Designing a minibinder against riboflavin synthase from Gemmatimonadota

The target is riboflavin synthase, the enzyme that completes the synthesis of vitamin B2, here from a member of the Gemmatimonadota; the sequence used may be one domain of it.

Target sequence: MFTGIIEAQGRIETMEDRERLRVLRIETPAGFTTDVSVGDSVAVDGACLTAVDVGPAQFTVEAIRQTLDRTVAGQYEKGTVVNLEKAMVLGHRLDGHIVQGHVDGMGELIRILDDGDAWRLHFHIPESIHRGTILHGSITLNGVSLTVNGLEDPRHLEVGIIPHTWAHTNLSRLAPGDPVNVEGDLIGKYVARWMAGRDLPPTS

The site is mostly one helix of the target, with Leu186, Ile187, Tyr190, Val191, Arg193, Trp194, Met195 and Arg198 along it. Beside it lie a strand with His136 and Gly137 and loops that bring in Arg93, Ile98, Ile134 and Leu135. The surface is therefore largely greasy and aromatic, with positive charge from its arginines.

The binder is a minibinder of 80 residues, and its second and third helices face this site.

Starting binder sequence: SSVLELLREMIDLLEEAIEELKNSKHGNEGNILMLESILKAVKDMYDYYKENPEDIDEDDYNLIKDMKEHIKEMVEKLRQ

In the starting model, the binder's second helix places Leu33 against the target's His136, Ile38 against Ile187, and Met45, Tyr48 and Tyr49 around Trp194. Tyr49 also hydrogen-bonds to the target's Trp194 and Arg198. From the third helix, Asp60 forms a salt bridge with Arg198, Leu63 sits among Tyr190, Arg193 and Trp194, and His70 both packs against and hydrogen-bonds to Tyr190. All structures and effects described here are calculated from modelled interfaces; none has been measured in an experiment.

What happens if a helix 2 serine and a helix 3 glutamate both become nonpolar, as in p.Ser37Pro/p.Glu73Leu?

Prediction: affinity is essentially unchanged, and the working design stays as it was. Ser37 only grazes the target's Ile134 and Leu135, whereas Pro37 rests against Ile134. Glu73 has no lasting contact, whereas Leu73 reaches the target's Ile98. Both gains are nonpolar, but they seem too small, or too well offset elsewhere, to shift the balance.

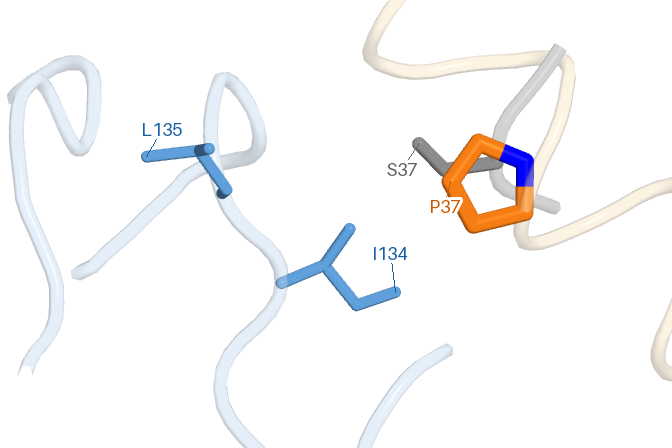
The binder edit p.Ser37Pro beside target residues Ile134 and Leu135, with the old side chain in gray, the new one in orange and the target in blue. Each close-up shows one of several predicted models, with close polar atoms joined by dashes; the description keeps to bonds found in a majority of the models.

Can the middle of helix 2 take a small polar residue while the end of helix 3 takes an aromatic one, as in p.Met45Ser/p.Lys77His?

Prediction: this design is expected to reduce affinity, so it is set aside. Met45 packs against the target's Trp194 and Lys77 against Leu94. The model gives no dependable placement for either replacement, so their new contacts cannot be described. Serine is smaller and more polar than methionine, which probably suits the tryptophan less well, but the two edits are not separated.

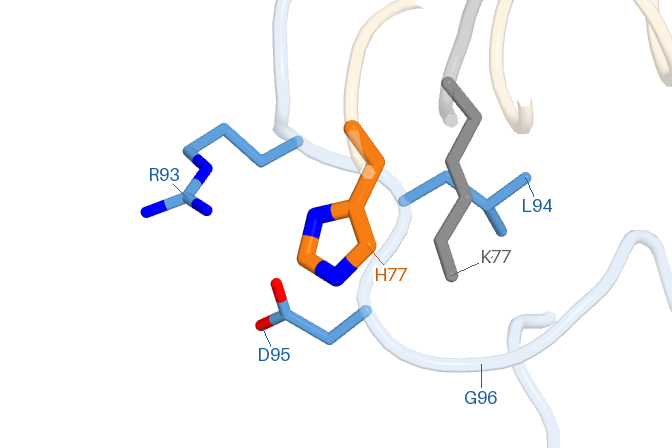
The binder edit p.Lys77His near target residues Arg93, Leu94, Asp95 and Gly96.

Does a positive charge help on helix 3 when leucine becomes lysine, p.Leu63Lys?

Prediction: the modelled interface deteriorates, and the working design does not change. Leu63 lies against the target's Tyr190, Arg193 and Trp194. Where Lys63 would settle is left uncertain by the model. Since this edit stands alone, the loss belongs to it, and a likely reason is that lysine brings a positive charge to a spot already beside the positive Arg193.

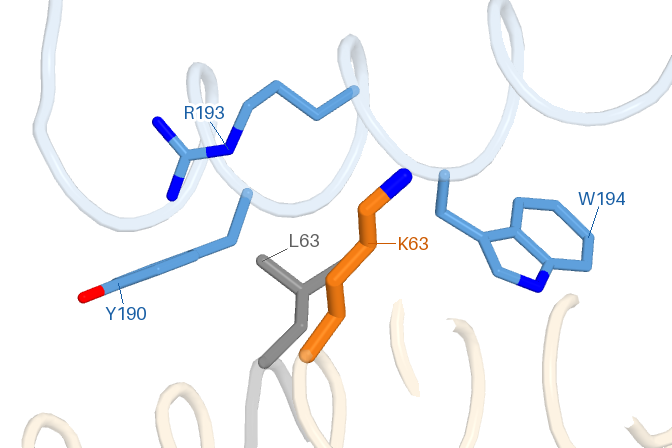
The binder edit p.Leu63Lys near target residues Tyr190, Arg193 and Trp194.

Would larger aromatic groups at two positions, with an aliphatic one at a third, fill the surface better: p.Met45Tyr/p.Leu63Tyr/p.His70Ile?

Prediction: lower affinity than the working design, which is kept. In that design, Met45 and Leu63 both touch the target's Trp194, and His70 packs on Leu186 and Tyr190 while hydrogen-bonding to Tyr190. The new arrangement is not resolved with confidence. Isoleucine cannot replace the histidine's side-chain hydrogen bond, which may contribute, but no single edit can be blamed.

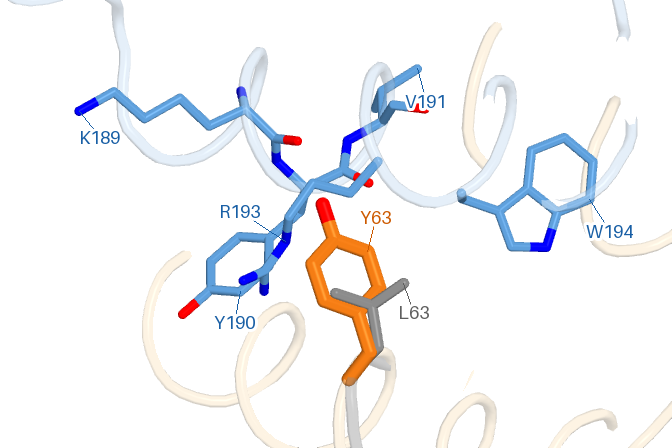
The binder edit p.Leu63Tyr, laid onto the earlier design's pose, near target residues Lys189, Tyr190, Val191, Arg193 and Trp194.

What if helix 2 keeps a nonpolar residue but changes its shape, while helix 3 gains an aromatic: p.Met45Ile/p.Ile71Tyr?

Prediction: this pair is predicted to bind more weakly, and it is not carried forward. Met45 covers the target's Trp194 and Ile71 covers Ile187; neither new side chain has a reliable modelled position. Isoleucine is as greasy as methionine, so polarity cannot explain a loss at position 45. The bulkier, more polar tyrosine at 71 may be the poorer fit, though the pair leaves that open.

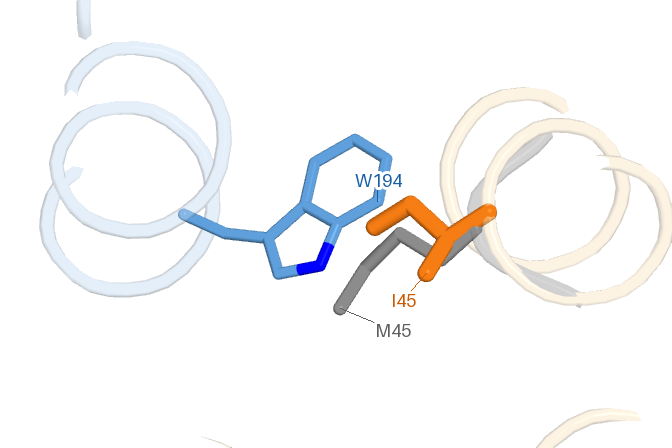
The binder edit p.Met45Ile, laid onto the earlier design's pose, near target residue Trp194.

Can helix 3 give up a charged side chain and trim an aliphatic one, as in p.Asp66Gly/p.Ile71Val?

Prediction: affinity is higher, and this becomes the working design. Asp66 packs on the target's Tyr190, and Gly66 leaves only a faint contact there. Val71 still packs on Ile187, as Ile71 did. The gain may come from removing a charge next to an aromatic ring, but the two edits arrive together and the contacts themselves do not show a clear advantage.

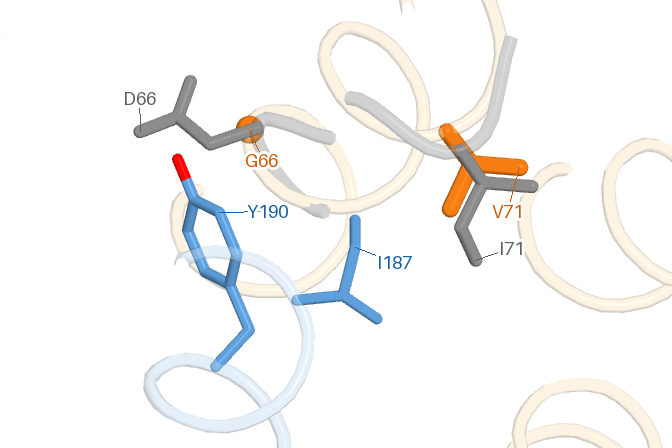
The binder edits p.Asp66Gly and p.Ile71Val near target residues Ile187 and Tyr190.

In the loop between the helices, does a longer acid reach the target better: p.Asp55Glu?

Prediction: no meaningful change, so the working design is retained. Both Asp55 and Glu55 come only marginally near the target's Arg198. Elsewhere, the binder's Glu73 picks up a contact with Ile98. The charge is the same and the added length is small, which fits an outcome this flat.

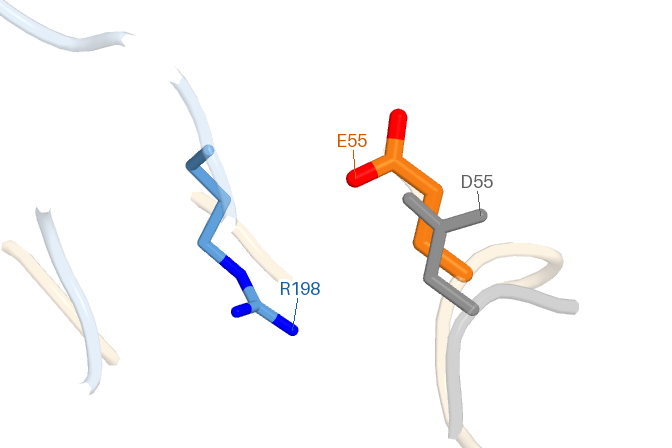
The binder edit p.Asp55Glu near target residue Arg198.

What follows when a helix 2 methionine becomes histidine and a helix 3 lysine becomes arginine, p.Met34His/p.Lys77Arg?

Prediction: the modelled interface improves, and both edits are carried forward. Met34 packs on the target's His136 and Gly137. His34 instead lies against Gly137 and Ser138 and hydrogen-bonds to Ser138 and Asp185. Arg77 settles on Met88 and Leu94, where Lys77 in the working design had no stable contact. The binder's Leu33 loses His136 in exchange. Histidine's polar ring plausibly suits this more polar corner, though the gain cannot be divided between the two edits.

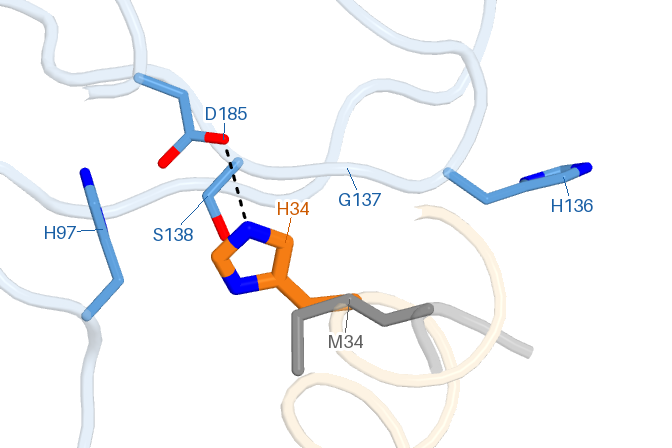
The binder edit p.Met34His near target residues His97, His136, Gly137, Ser138 and Asp185.

Does a long, charged side chain serve at position 45, with a small polar one at 66: p.Met45Arg/p.Gly66Ser?

Prediction: affinity falls steeply, and the working design stands. Arg45 actually makes more contacts than Met45: it packs on the target's Trp194 and Leu200, and its side chain hydrogen-bonds to the backbone of Trp194. Ser66 touches Tyr190 as lightly as Gly66 did. But the binder's Tyr48 lets go of Trp194 and Arg198, and His34 loses its hydrogen bond to Ser138. A positive charge near Arg198 may disturb the neighbourhood, although the edits are not tested apart.

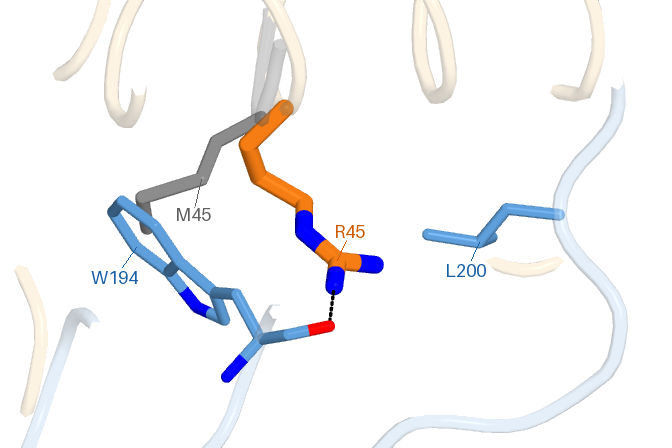
The binder edit p.Met45Arg near target residues Trp194 and Leu200, with the old binder laid onto the new pose.

How much does the size of the helix 3 leucine matter, if it is cut back by p.Leu63Ala?

Prediction: far weaker binding is expected, so the leucine remains. Leu63 packs on the target's Tyr190, Arg193 and Trp194. Ala63 retains only slight contact with Tyr190 and Arg193, and none is listed with Trp194. This is a single edit, so the comparison is clean: alanine is nonpolar too, but it is probably too small to fill the space.

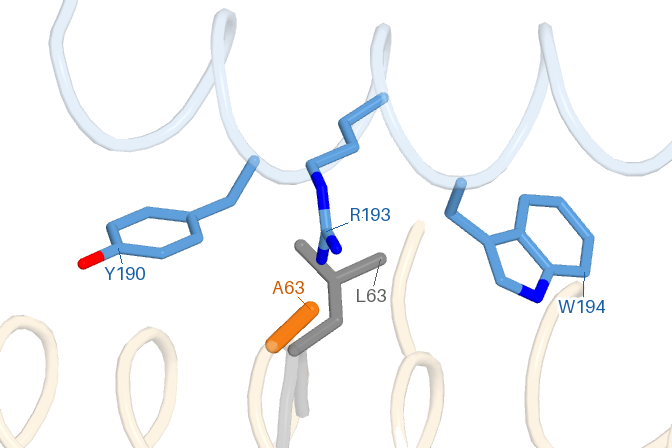
The binder edit p.Leu63Ala near target residues Tyr190, Arg193 and Trp194.

Can two new aromatics and a reversed charge strengthen the edges and the center together: p.His26Tyr/p.Met67Phe/p.Glu73Arg?

Prediction: affinity is lower, and none of the three is kept. Phe67 touches more of the target than Met67 did, adding Ile187 and Val191 to Tyr190. Yet the whole binder shifts. His34 loses its hydrogen bonds to Ser138 and Asp185, and Val71 leaves Ile187. Tyr26 and Arg73 find no lasting contact. The larger ring at 67 may force the shift, but with three edits this is only a possibility.

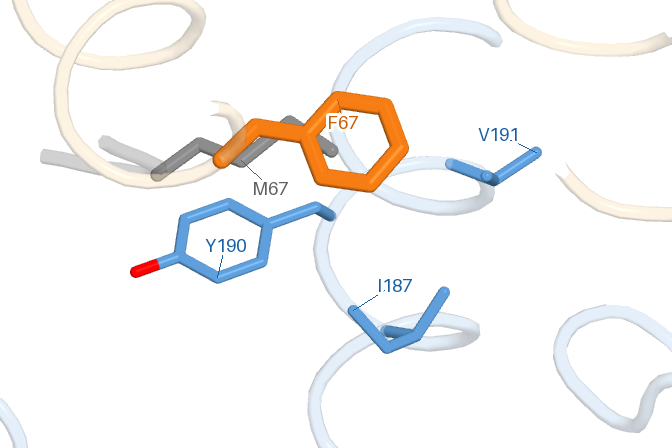
The binder edit p.Met67Phe near target residues Ile187, Tyr190 and Val191.

What if the two histidines facing the target are replaced, one by a small polar residue and one by an acid: p.His34Ser/p.His70Glu?

Prediction: this design is predicted to bind more weakly, and the working design keeps both histidines. Ser34 only skims the target's His136 and Gly137, and the hydrogen bonds to Ser138 and Asp185 are gone. Glu70 still packs on Leu186 and Tyr190 but lacks the hydrogen bond to Tyr190. Serine is probably too short to do the work of His34; how much Glu70 adds to the loss is unclear.

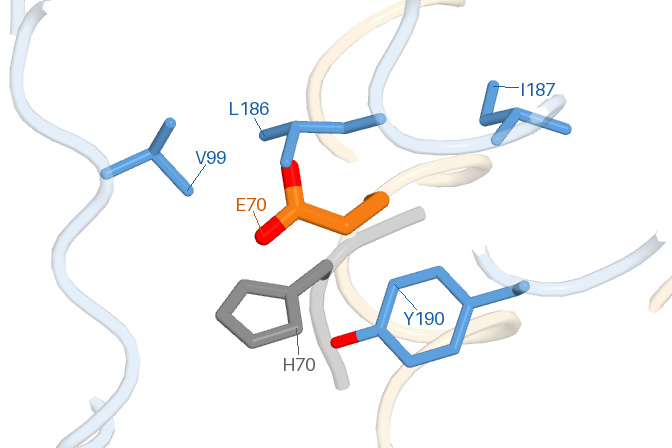
The binder edit p.His70Glu near target residues Val99, Leu186, Ile187 and Tyr190.

Is there room on helix 2 for a large aromatic where a small alanine sits, p.Ala41Tyr?

Prediction: predicted affinity rises, and Tyr41 joins the working design. Ala41 packs on the target's Val191 alone, while Tyr41 covers both Ile134 and Val191. Around it, the binder's Leu33 and His34 gain packing on His136, and Met45 gains Val191. The price is His34's two hydrogen bonds and Met74's contact with Ile98. As the only edit, it earns the gain, most likely through its larger nonpolar surface.

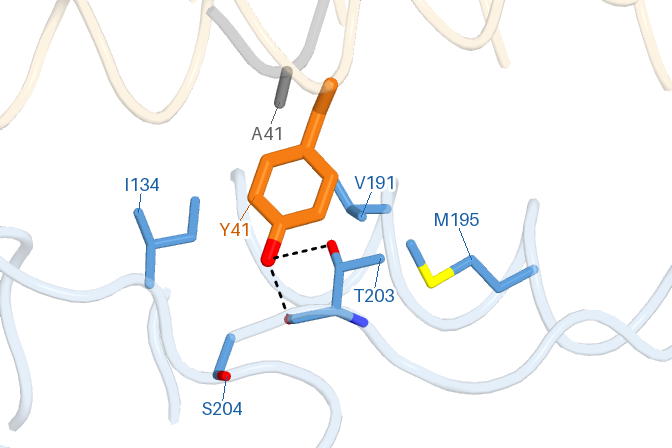
The binder edit p.Ala41Tyr near target residues Ile134, Val191, Met195, Thr203 and Ser204.

What happens when that tyrosine is returned to alanine while helix 3 takes an acid, p.Tyr41Ala/p.His70Glu?

Prediction: the modelled interface deteriorates badly, and Tyr41 and His70 both stay. Ala41 keeps Val191 but gives up Ile134. The binder's His34 recovers its hydrogen bonds to the target's Ser138 and Asp185, yet this does not rescue the design. Glu70 packs as His70 did, without the hydrogen bond to Tyr190. The loss of tyrosine's bulk is a likely cause, in line with the gain from adding it, but the acid is not excluded.

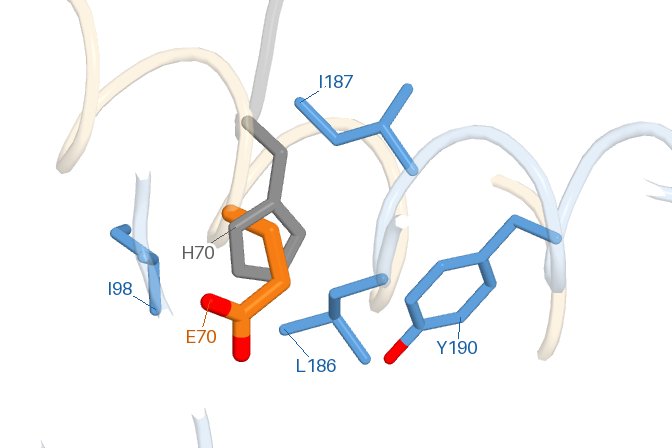
The binder edit p.His70Glu near target residues Ile98, Leu186, Ile187 and Tyr190.

How much rests on one hydroxyl group of helix 2, if phenylalanine replaces tyrosine alongside a small change on helix 3: p.Tyr49Phe/p.Glu73Ser?

Prediction: affinity is much lower, and the working design is unchanged. Tyr49 packs on the target's Trp194 and Arg198 and hydrogen-bonds to both. Phe49 keeps only the packing on Trp194. Ser73 does no more than brush Ile98. Phenylalanine lacks the hydroxyl, so the lost hydrogen bonds are the probable reason, with some doubt left by the second edit.

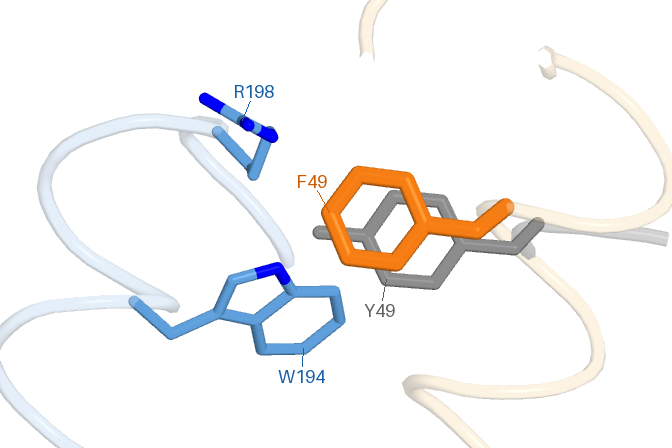
The binder edit p.Tyr49Phe near target residues Trp194 and Arg198.

Can the neighbouring tyrosine be changed as well, in p.Tyr48Pro/p.Tyr49Phe?

Prediction: a large drop in affinity, and both tyrosines are retained. Tyr48 packs on the target's Trp194 and Arg198; Pro48 has only a weak touch on Arg198. Phe49 again keeps Trp194 but loses the hydrogen bonds and its contact with Arg198. Proline is smaller and not aromatic, so it likely covers the tryptophan poorly, but the two losses overlap.

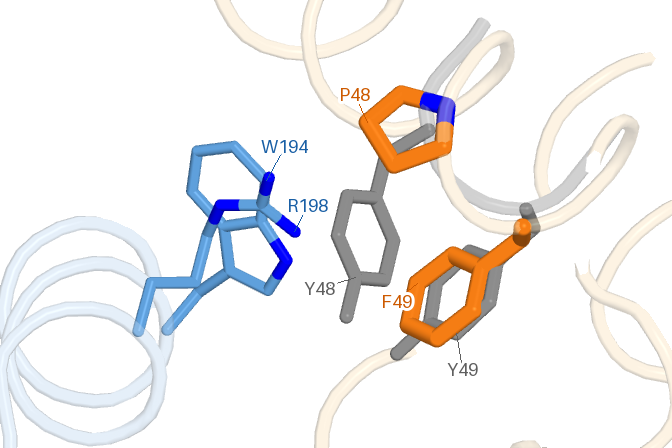
The binder edits p.Tyr48Pro and p.Tyr49Phe near target residues Trp194 and Arg198.

Would an aromatic near the start of helix 2 and an aliphatic on helix 3 suit this greasy surface, as in p.Leu33Tyr/p.His70Val?

Prediction: this pair is expected to reduce affinity and is not adopted. Tyr33 packs on the target's His136 just as Leu33 did. Val70 packs on Leu186 and Ile187, giving up both the packing on and the hydrogen bond to Tyr190. The binder's Ser37 also loses its hydrogen bond to the backbone of Leu135. Valine's small, nonpolar side chain may serve Tyr190 less well, though Tyr33 remains a possible contributor.

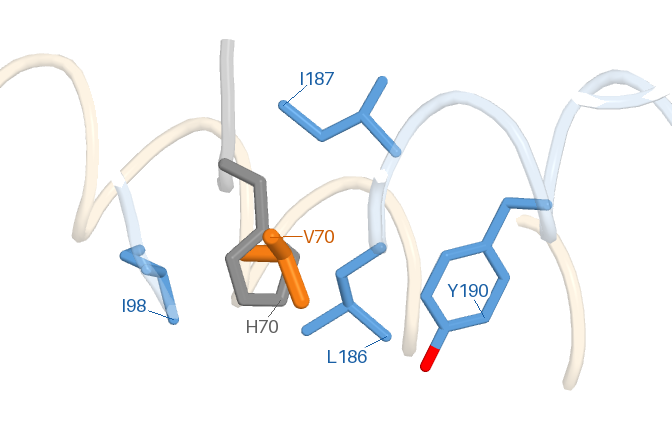
The binder edit p.His70Val near target residues Ile98, Leu186, Ile187 and Tyr190.

Finally for helix 3, what does the acid do when it comes with two polar changes at the start of helix 2: p.Gly30Asn/p.Asn31Asp/p.His70Glu?

Prediction: the design is predicted to bind more tightly, and all three edits are carried forward. Asn30 grazes the target's His136 as Gly30 did, and Asp31, like Asn31, has no lasting contact. Glu70 keeps its packing on Leu186 and Tyr190 but lacks His70's hydrogen bond. These contacts do not explain the gain, and it cannot be assigned to any one edit.

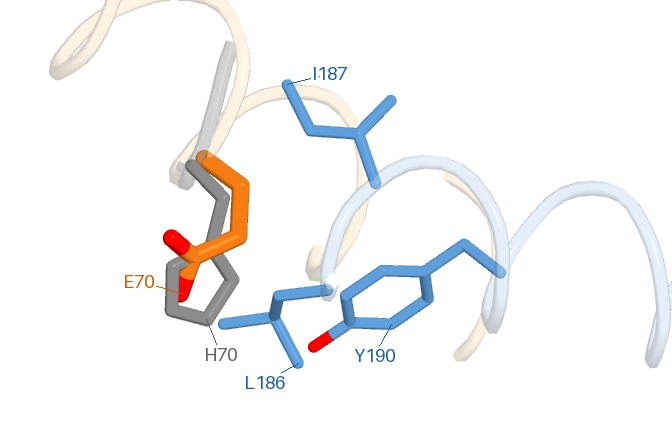
The binder edit p.His70Glu near target residues Leu186, Ile187 and Tyr190.

This is the overall best design, and it is predicted to bind far more tightly than the start. It differs by p.Gly30Asn/p.Asn31Asp/p.Met34His/p.Ala41Tyr/p.Asp66Gly/p.His70Glu/p.Ile71Val/p.Lys77Arg.

Final binder sequence: SSVLELLREMIDLLEEAIEELKNSKHGNENDILHLESILKYVKDMYDYYKENPEDIDEDDYNLIKGMKEEVKEMVERLRQ

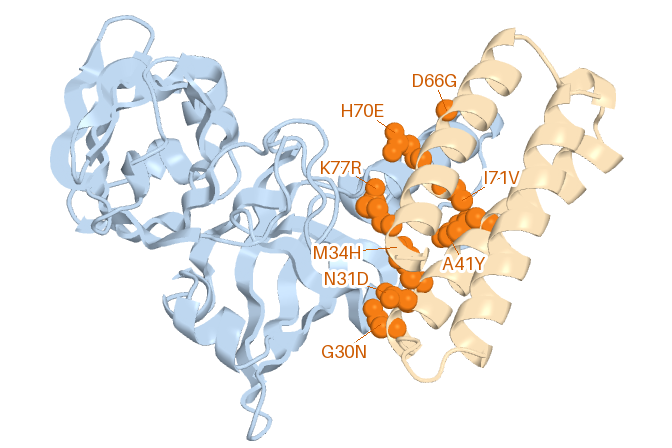
The whole final complex, with the target in pale blue, the binder in pale orange, and the side chains that differ from the start as orange spheres.

What, then, does this target want from a binder? The predictions favor a broad nonpolar face over the target's helix, held by a few well-placed polar contacts. The clearest lesson is at binder position 63, where leucine serves Tyr190, Arg193 and Trp194: alanine alone is far worse and lysine alone is worse. Keep a sizeable, uncharged aliphatic there. Position 41 favors a large aromatic, since tyrosine alone brings a gain by covering Ile134 and Val191.

Position 45 appears to favor methionine against Trp194. Serine, tyrosine, isoleucine and arginine all accompany losses, though always with other edits. At 49, tyrosine is favored for its hydrogen bonds to Trp194 and Arg198; phenylalanine appears in two much weaker designs, again never alone. Tyrosine at 48 is best kept beside it. Asp60, whose salt bridge answers the positive Arg198, is never varied, so its value is inferred from the model only.

At 71, a compact aliphatic against Ile187 looks suitable, while tyrosine accompanies a loss. Position 34 accepts histidine near His136 and Gly137, and serine looks too small. Its hydrogen bonds to Ser138 and Asp185 are not essential, because the gain from Tyr41 comes despite losing them. Position 70 depends on its company: glutamate appears in two losing designs and in the best one, so it is compatible with strong predicted affinity but not shown to cause it.

What to avoid is shrinking the side chains that cover Tyr190 and Trp194, adding positive charge near Arg193 and Arg198, and counting contacts as if each were a gain. Arg45 and Phe67 both touch more of the target, yet their designs are predicted to bind more weakly.